# A minibinder against a terminase small subunit

The site on this Eubacteriales terminase small subunit poses a mixed chemical problem: helical surfaces rich in leucine and methionine lie beside charged side chains and exposed backbone. A binder must cover the apolar surface while compensating any polar group that it takes away from water.

Target sequence: MAEYEKMGLEELERLLTRKERLFVEEYEKDGNGTQAAIRAGYTAGKKNASAAVQACKLLRSPKVSAYRRARANELCRQLGISPETISLHVMEVYRRCMEAKPVMTYDRDQKEWVESGNYVFDSKGALKAMELLGKNLGMFTPGAAGGGAEAEDDPITRSLKKEQDSGLL

Starting 70-residue minibinder: SEEALEARIRALSPRQRRQLRAFLLVMELMIDDFSAAAERSGVPESLQRRARSLRRRVRRVRRVLHRVDS

Predicted complex (target, then binder):
């Protein structure tokens, strides 16, 4: 997990297969995991079901996630987007909120505090930081009153629960 | 509306659109990291729904941006 995050882009390119690298490149274009898997050469299956499953597995893979991150960071560097130009303070708040801490529990047999196996992080703070960064999207859109726009969430449709896209990423 | 979003994106310079794309890629990674951590940590469902909603908005902007740049 953390080992992949410390690897540079070249190291990750050597670690991943050509199909995995192509999947990431295609996914970066439009965020359509199923089509990215198909374009990368993974088997589509009936109604693209196999590709959808494969895309889900790839997007959850630690090495693929590290590669996605390394590529996004390199793109930001190439475009002159640095931490200072992307609201560094809000991103740092996010990073600190995401630091998980072990939940301690008391072991009555050993009479000591031990890790419960559960972790906690500041999920409210992390989510707020992400939402603030999202509001900054209007800061890059000239001539728009982005801050005054209604949320783009559809009003409650017949079923809000139908909006979950877990498998199609 | 999606028409309004597309108009705003078309008003950006090519460089501004590239910067927006890079920013959206980072945003999606941050939301994905949050969602994974939330699954392991018992985060309230209301917060997870807000994260999914934010992810949908990010993906919608990415689709429109891709269409404009195509």
């Amino acid at each position: 997990m953390a080992e992949y995050e410390k690897m540079g882009l070249e190291e990750l390119e050597r670690l991943l297969t050509r199909k995995e690298r192509l999947f990431v490149e295609e996914y970066e274009k439009d965020g359509n995991g199923t089509q990215a898997a198909i374009r990368a050469g993974y088997t589509a299956g009936k109604k693209n079901a196999s590709a959808a499953v494969q895309a889900c597995k790839l997007l959850r893979s630690p090495k693929v996630s590290a590669y996605r991150r390394a590529r996004a960071n390199e793109l930001c560097r190439q475009l002159g987007i640095s931490p200072e130009t992307i609201s560094l303070h809000v991103m740092e708040v996010y990073r600190r909120c995401m630091e998980a801490k072990p939940v301690m529990t008391y072991d009555r047999d050993q009479k000591e505090w031990v890790e419960s196996g559960n972790y906690v992080f500041d999920s409210k703070g992390a989510l707020k930081a992400m939402e603030l960064l999202g509001k900054n999207l209007g800061m890059f859109t000239p001539g728009a009153a982005g801050g005054g726009a209604e949320a783009e969430d559809d009003p409650i449709t017949r079923s809000l629960k139908k909006e979950q896209d877990s498998g199609l990423l | 509306s999606e028409e309004a979003l597309e108009a705003r994106i078309r008003a950006l310079s090519p460089r501004q659109r590239r910067q927006l794309r890079a920013f959206l890629l980072v945003m999606e990674l941050m939301i994905d990291d949050f969602s994974a951590a939330a699954e392991r940590s018992g985060v309230p469902e209301s917060l997870q729904r807000r994260a999914r909603s934010l992810r949908r908005r990010v993906r919608r902007v990415r689709r429109v941006l891709h269409r404009v740049d195509s």

All structures and binding outcomes here are computed, and none comes from an assay. Each mutant is built on and compared with the incumbent, the best design so far. Swaps are always in the binder, and target residues are identified as such.

## Helix 1 and the start of helix 2

Carrying Arg8Lys, the binder is predicted to match the incumbent in affinity. In helix 1, arginine only grazes target Gly138 and Thr141, and lysine only grazes target Pro142. A conservative change at so peripheral a position probably matters little, and Arg8 stays.

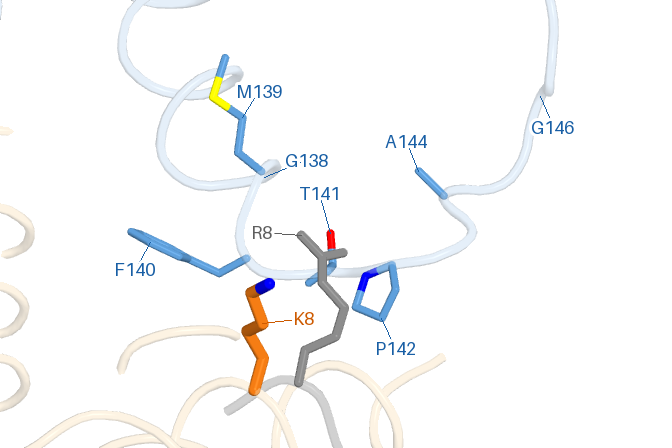
Arg8Lys near target Gly138, Thr141 and Pro142, with the old side chain in gray, the new one in orange and target residues in blue. In every panel, a dashed line is a polar contact in that particular model; a bond that most other predictions lack is treated as absent in the text.

The Arg18Gln mutant gives about the same predicted affinity and is set aside. Either side chain rests against target Leu79 from helix 2, suggesting that this contact uses the aliphatic stem and does not need the charge.

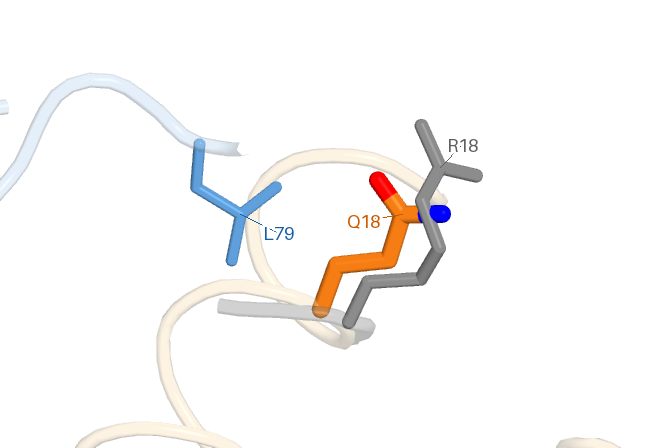
Arg18Gln beside target Leu79.

When introduced into helix 2, Gln19Ile improves predicted binding and is carried forward. Glutamine lies against target Ile81, whereas isoleucine also reaches target Leu79, plausibly a better match for these apolar neighbors. The binder also repositions, bringing Phe23 onto target Ile81 and both Met27 and Val58 onto target Met139, so the benefit may not be wholly local.

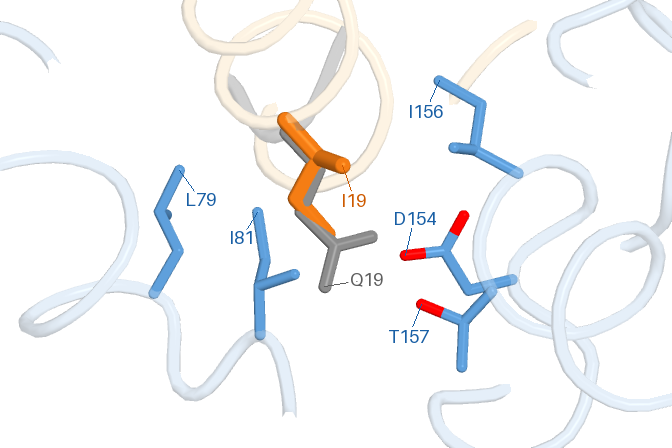
Gln19Ile with target Leu79 and Ile81.

## The contact faces of helices 2 and 3

In silico, the affinity of the Phe23Gln/Arg59His mutant improves over the incumbent. In helix 2, Phe23 contacts target Ile81, Met91, Leu137 and Leu160, of which glutamine retains only Leu137. In helix 3, histidine leans on target Gly31, whose backbone the arginine hydrogen-bonds. Binder Val26 gains contact with target Pro83. These contacts do not readily explain the gain, and neither swap can be credited alone. Both are kept.

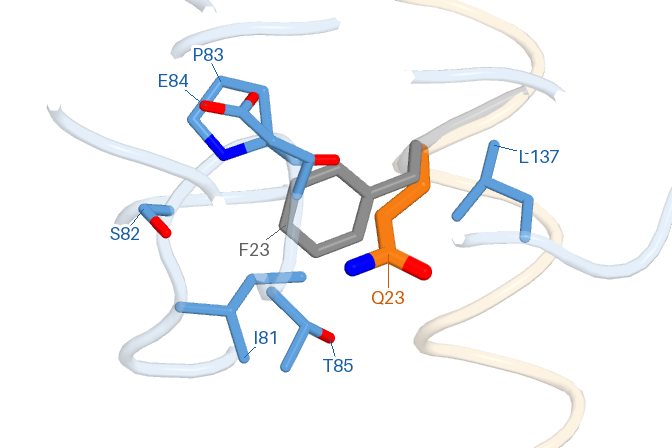
Phe23Gln near target Ile81, Thr85 and Leu137, with the old binder superposed on the new pose.

The Leu24Trp/Arg62Ile mutant is modelled as a worse binder than the incumbent and is dropped. Tryptophan settles against target Gly134 and Leu137 from a helix 2 position where leucine makes little contact. In helix 3, however, isoleucine cannot reproduce the hydrogen bonds from Arg62 to the backbone of target Tyr27 and Glu28, and binder Arg57 and Val58 lose hold of target Met139. These losses may outweigh the added packing.

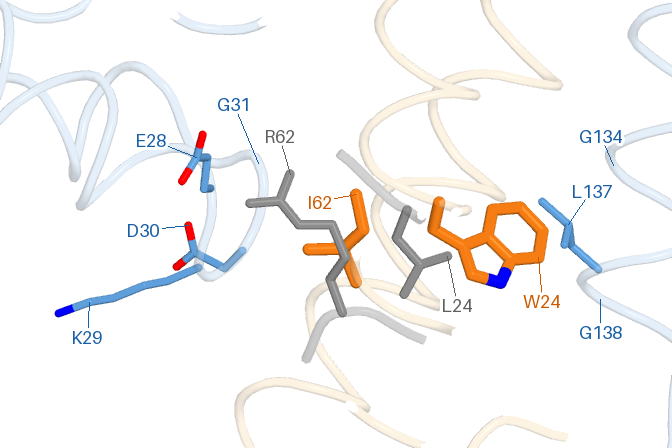
Arg62Ile and Leu24Trp with target Glu28 to Gly31, Gly134 and Leu137.

Together, His59Thr and Arg62Trp are predicted to be strongly detrimental, and neither is retained. Threonine gives up the histidine's contact with target Gly31. Tryptophan spreads over target Tyr27, Glu28, Asp30 and Gly31, keeping the backbone hydrogen bond to target Glu28 but not to Tyr27. Broader coverage apparently does not replace arginine's bonding, although either swap could contribute.

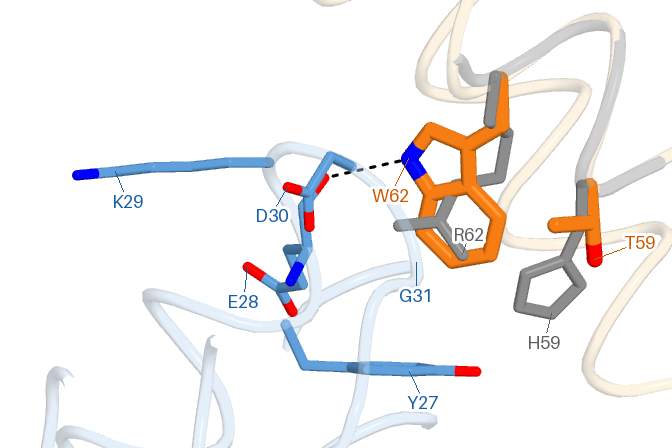
Arg62Trp and His59Thr beside target Tyr27 to Gly31.

Carrying Ala51Leu and Leu54Asp in helix 3, the binder forms a weaker computed interaction, so the incumbent stands. Leu54 nestles among target Met130, Glu131, Met139 and Phe140, while Ala51 skims target Leu127. Neither replacement finds a stable partner, and the binder moves. A carboxylate facing apolar residues and a glutamate is the likelier cause, though it is not tested alone.

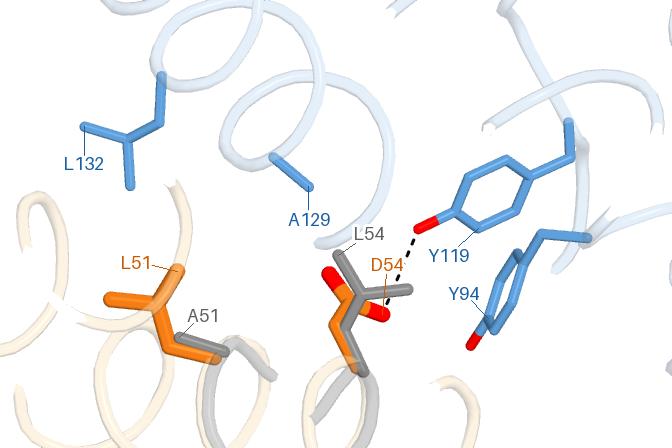
Leu54Asp and Ala51Leu with target Tyr94, Tyr119, Ala129 and Leu132, the old binder overlaid on the new pose.

## The middle of helix 2 and the loop beyond

The Met30Phe mutant leaves predicted affinity essentially unchanged and is not adopted. Phenylalanine preserves methionine's contacts with target Met91, Tyr94 and Leu133, including the backbone hydrogen bond to that tyrosine, but loses target Met130. The pocket seems to accept either hydrophobic shape.

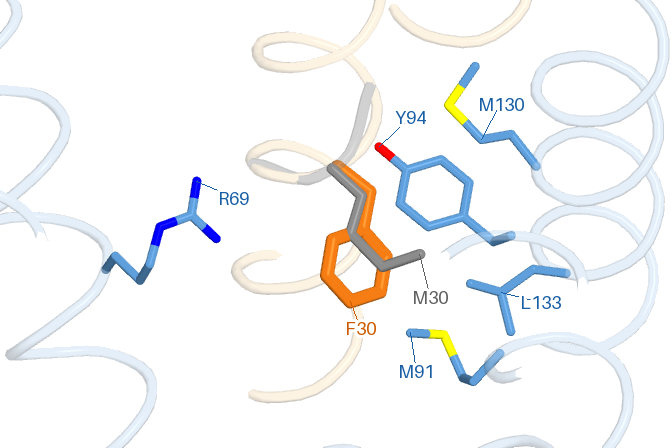
Met30Phe among target Met91, Tyr94, Met130 and Leu133.

When introduced together, Arg21Lys and Leu29Asn improve modelled binding, and both enter the incumbent. Lysine keeps arginine's hydrogen bond to the backbone of target Glu28, with less packing. Leu29 lies along target Arg68 and Arg69, whereas asparagine hydrogen-bonds to target Arg68, and its amide may better suit this charged patch. Binder Gln23 also gains a hydrogen bond to target Thr85. The separate contributions are unresolved.

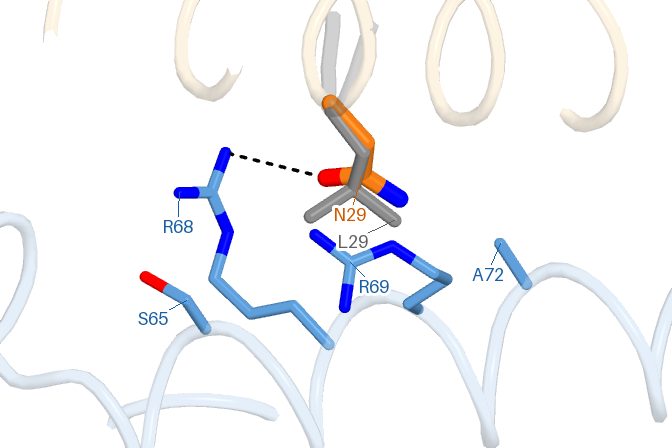
Leu29Asn with target Ser65, Arg68, Arg69 and Ala72.

In silico, the Val43Ala/Arg60Thr mutant is on par with the incumbent and goes no further. In the loop, Val43 touches target Phe121 and Ser123, while alanine scarcely reaches the serine. Position 60, in helix 3, has no consistent partner with either side chain. New contacts from binder His59 to target Tyr27 and Gly31 may offset the lost packing.

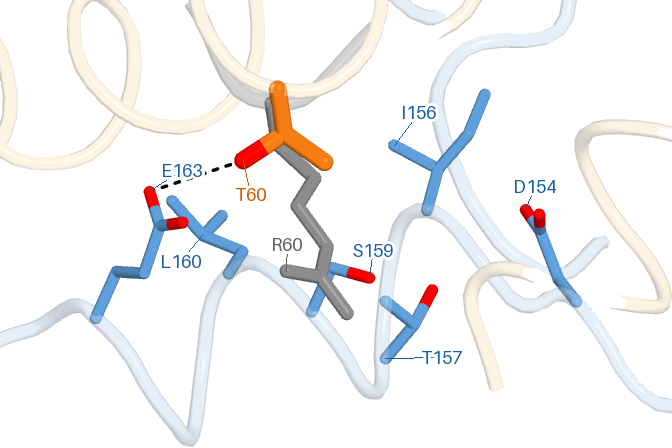
Arg60Thr with target Ile156, Thr157, Leu160 and Glu163.

The Phe34Trp mutant is predicted to bind about as well as the incumbent, and Phe34 remains. Both rings sit among target Phe121, Ser123, Ala126, Leu127 and Met130. Tryptophan adds a hydrogen bond to the backbone of target Ser123 but loses target Met98, and binder Leu47 parts from that serine, apparently an even trade.

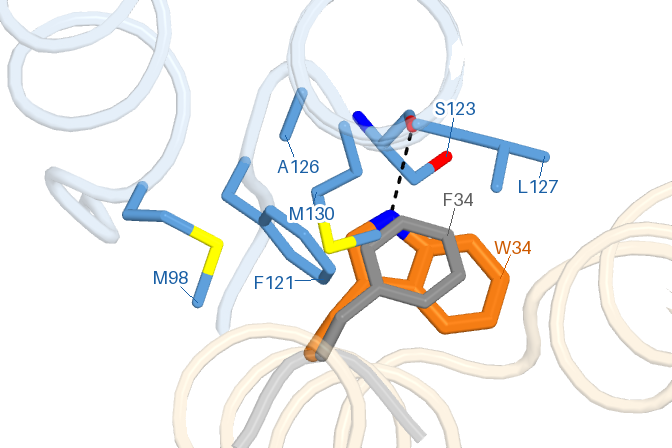
Phe34Trp among target Met98, Phe121, Ser123, Leu127 and Met130.

## Helix 3 at the target's Tyr27 to Gly31 segment

The pair His59Ser and His66Arg is expected to be detrimental to binding and is discarded. His59 hydrogen-bonds to target Tyr27 and touches target Gly31, whereas serine, probably too short, does neither. Arg66 stays against target Lys29 but lacks His66's bond to that residue's backbone and its contact with target Asp30. Binder Glu28 also disengages from target Tyr27. Either swap could be responsible.

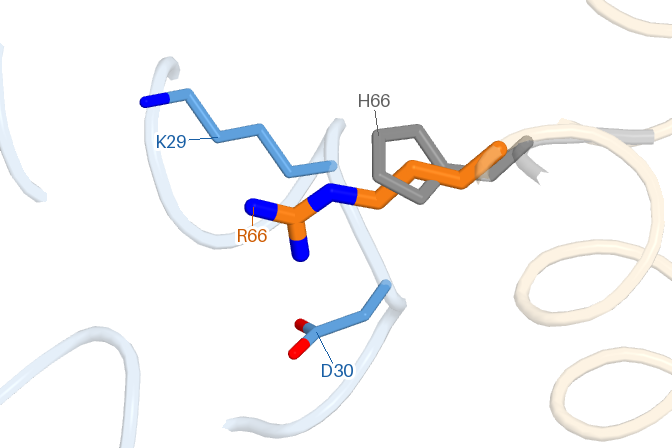
His66Arg beside target Lys29 and Asp30.

Carrying Arg62Lys alone, the binder forms a far weaker predicted interaction, so Arg62 stays. Lysine still hydrogen-bonds to the backbone of target Tyr27 but merely rests against target Glu28 and Asp30. The binder shifts, breaking the bonds from Gln23 to target Thr85 and from His66 to target Lys29. Because the charge is conserved, the likely requirement is arginine's guanidinium group, which can bridge neighboring carbonyls.

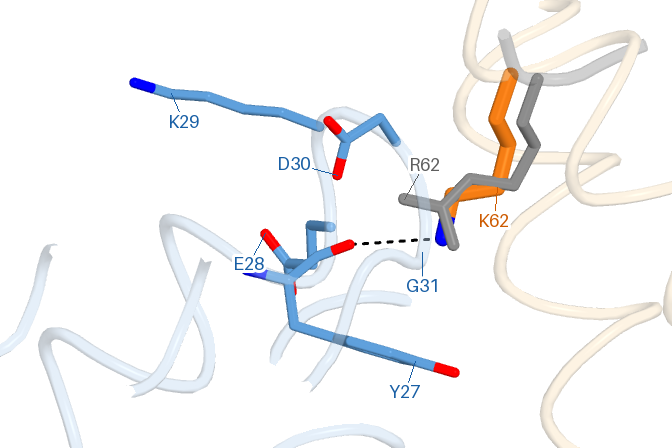
Arg62Lys beside target Tyr27 to Gly31.

## Along helix 2 and into helix 3

The Asp33Tyr/Ser41Leu/Arg50His mutant gains predicted affinity and becomes the incumbent. In helix 2, position 33 exchanges a salt bridge with target Arg69 for packing against target Met98, and Leu41 offers target Phe121 a more apolar partner than serine does. In helix 3, His50 keeps arginine's contact with target Leu127 but not its salt bridge to target Glu131. Hydrophobic burial may be worth more here than these ion pairs, but no swap is isolated.

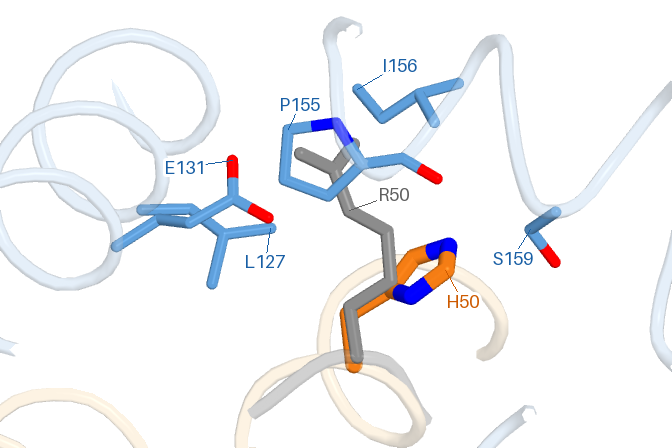
Arg50His near target Leu127 and Glu131.

When introduced into this design, Lys21Asn severely impairs computed binding and is rejected. In this comparison lysine only brushes target Glu28 and Lys29, and asparagine only brushes target Glu28 and Leu75. The contacts do not explain so large a loss.

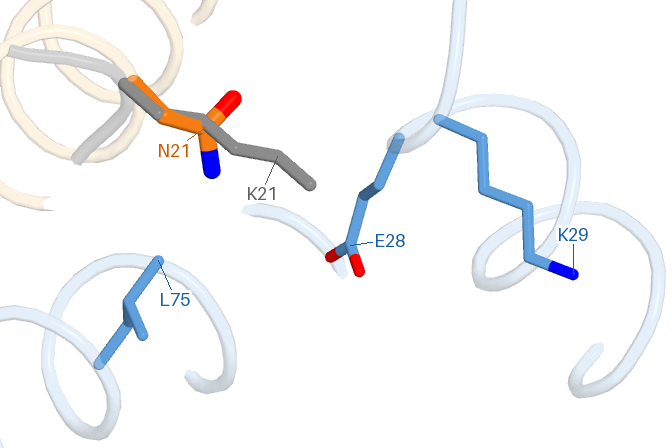
Lys21Asn near target Glu28, Lys29 and Leu75.

In silico, the affinity of the Met27Leu mutant improves greatly, and the swap is kept. Both helix 2 side chains contact target Met130 and Leu133, but leucine meets target Met139 in place of Leu137, while binder Arg57 leaves target Met139. The branched, less flexible leucine may fit this apolar surface at a lower entropic cost, although the modest contact changes hardly account for the size of the gain.

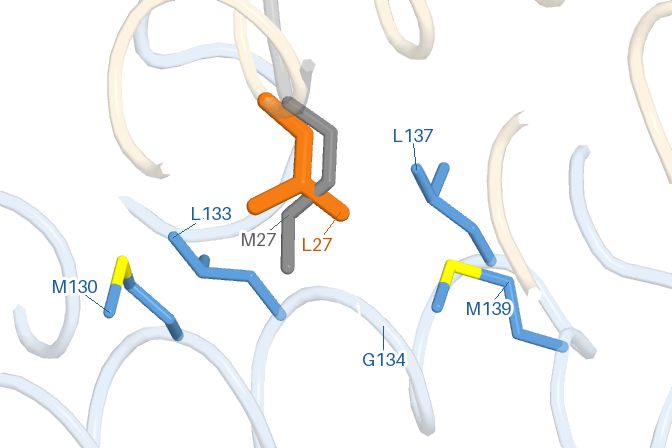
Met27Leu among target Met130, Leu133, Leu137 and Met139.

The Val26Phe/Tyr33Phe mutant is modelled as a far worse binder and is not taken up. Val26 touches target Pro83, whereas phenylalanine also reaches target Ala72, Cys76, Ile86 and Val90. The binder is displaced, position 33 loses target Met98, and Gln23 loses target Thr85, Ile86 and Leu137. The larger residue at 26 may wedge helix 2 out of place, but a role for the missing tyrosine hydroxyl cannot be excluded.

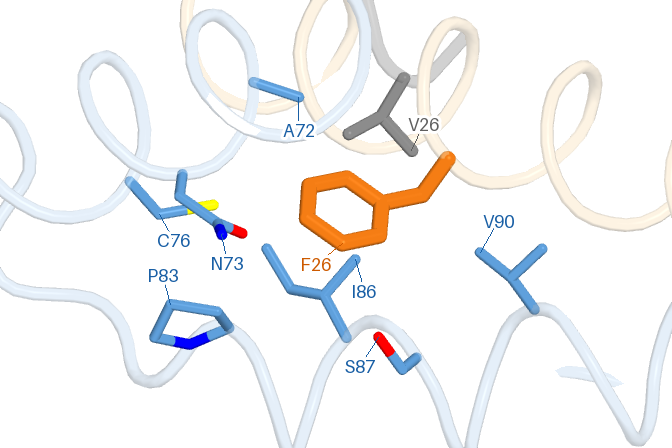
Val26Phe among target Ala72, Cys76, Pro83, Ile86 and Val90.

## The whole interface

The best design overall carries Gln19Ile, Arg21Lys, Phe23Gln, Met27Leu, Leu29Asn, Asp33Tyr, Ser41Leu, Arg50His and Arg59His. It is predicted to bind far better than the starting design, with a confidently modelled interface.

Final sequence: SEEALEARIRALSPRQRRILKAQLLVLENMIDYFSAAAERLGVPESLQRHARSLRRRVHRVRRVLHRVDS

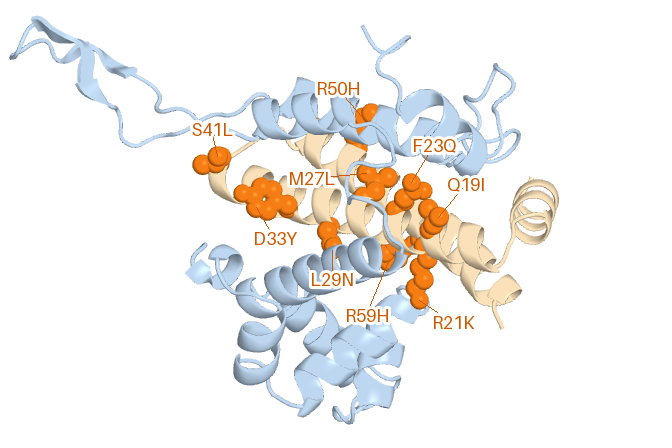
The final complex, with the target in pale blue, the binder in pale orange and side chains that differ from the start as orange spheres.

The predictions favor hydrophobic side chains along the target's apolar surfaces. The clearest cases are Leu27, against target Met130, Leu133 and Met139, and Ile19, against target Ile81. Met30, Phe34 and Leu54 extend this core, with phenylalanine tolerated at 30 and tryptophan at 34. Tyr33, Leu41 and His50 are supported only as a group.

At the polar regions, the predictions favor well-placed hydrogen bonds, above all from Arg62 to the backbone of target Tyr27 and Glu28. Combined swaps also point to histidines at 59 and 66 along the same segment, Asn29 at target Arg68 and Gln23 at target Thr85.

The models argue against replacing Arg62, even with lysine, and against asparagine in place of Lys21. With less certainty, because the swaps come in pairs, they also disfavor aspartate at 54, small polar residues at 59 and a bulky ring at 26. Added contact at one position does not ensure better predicted binding when hydrogen bonds are lost with it.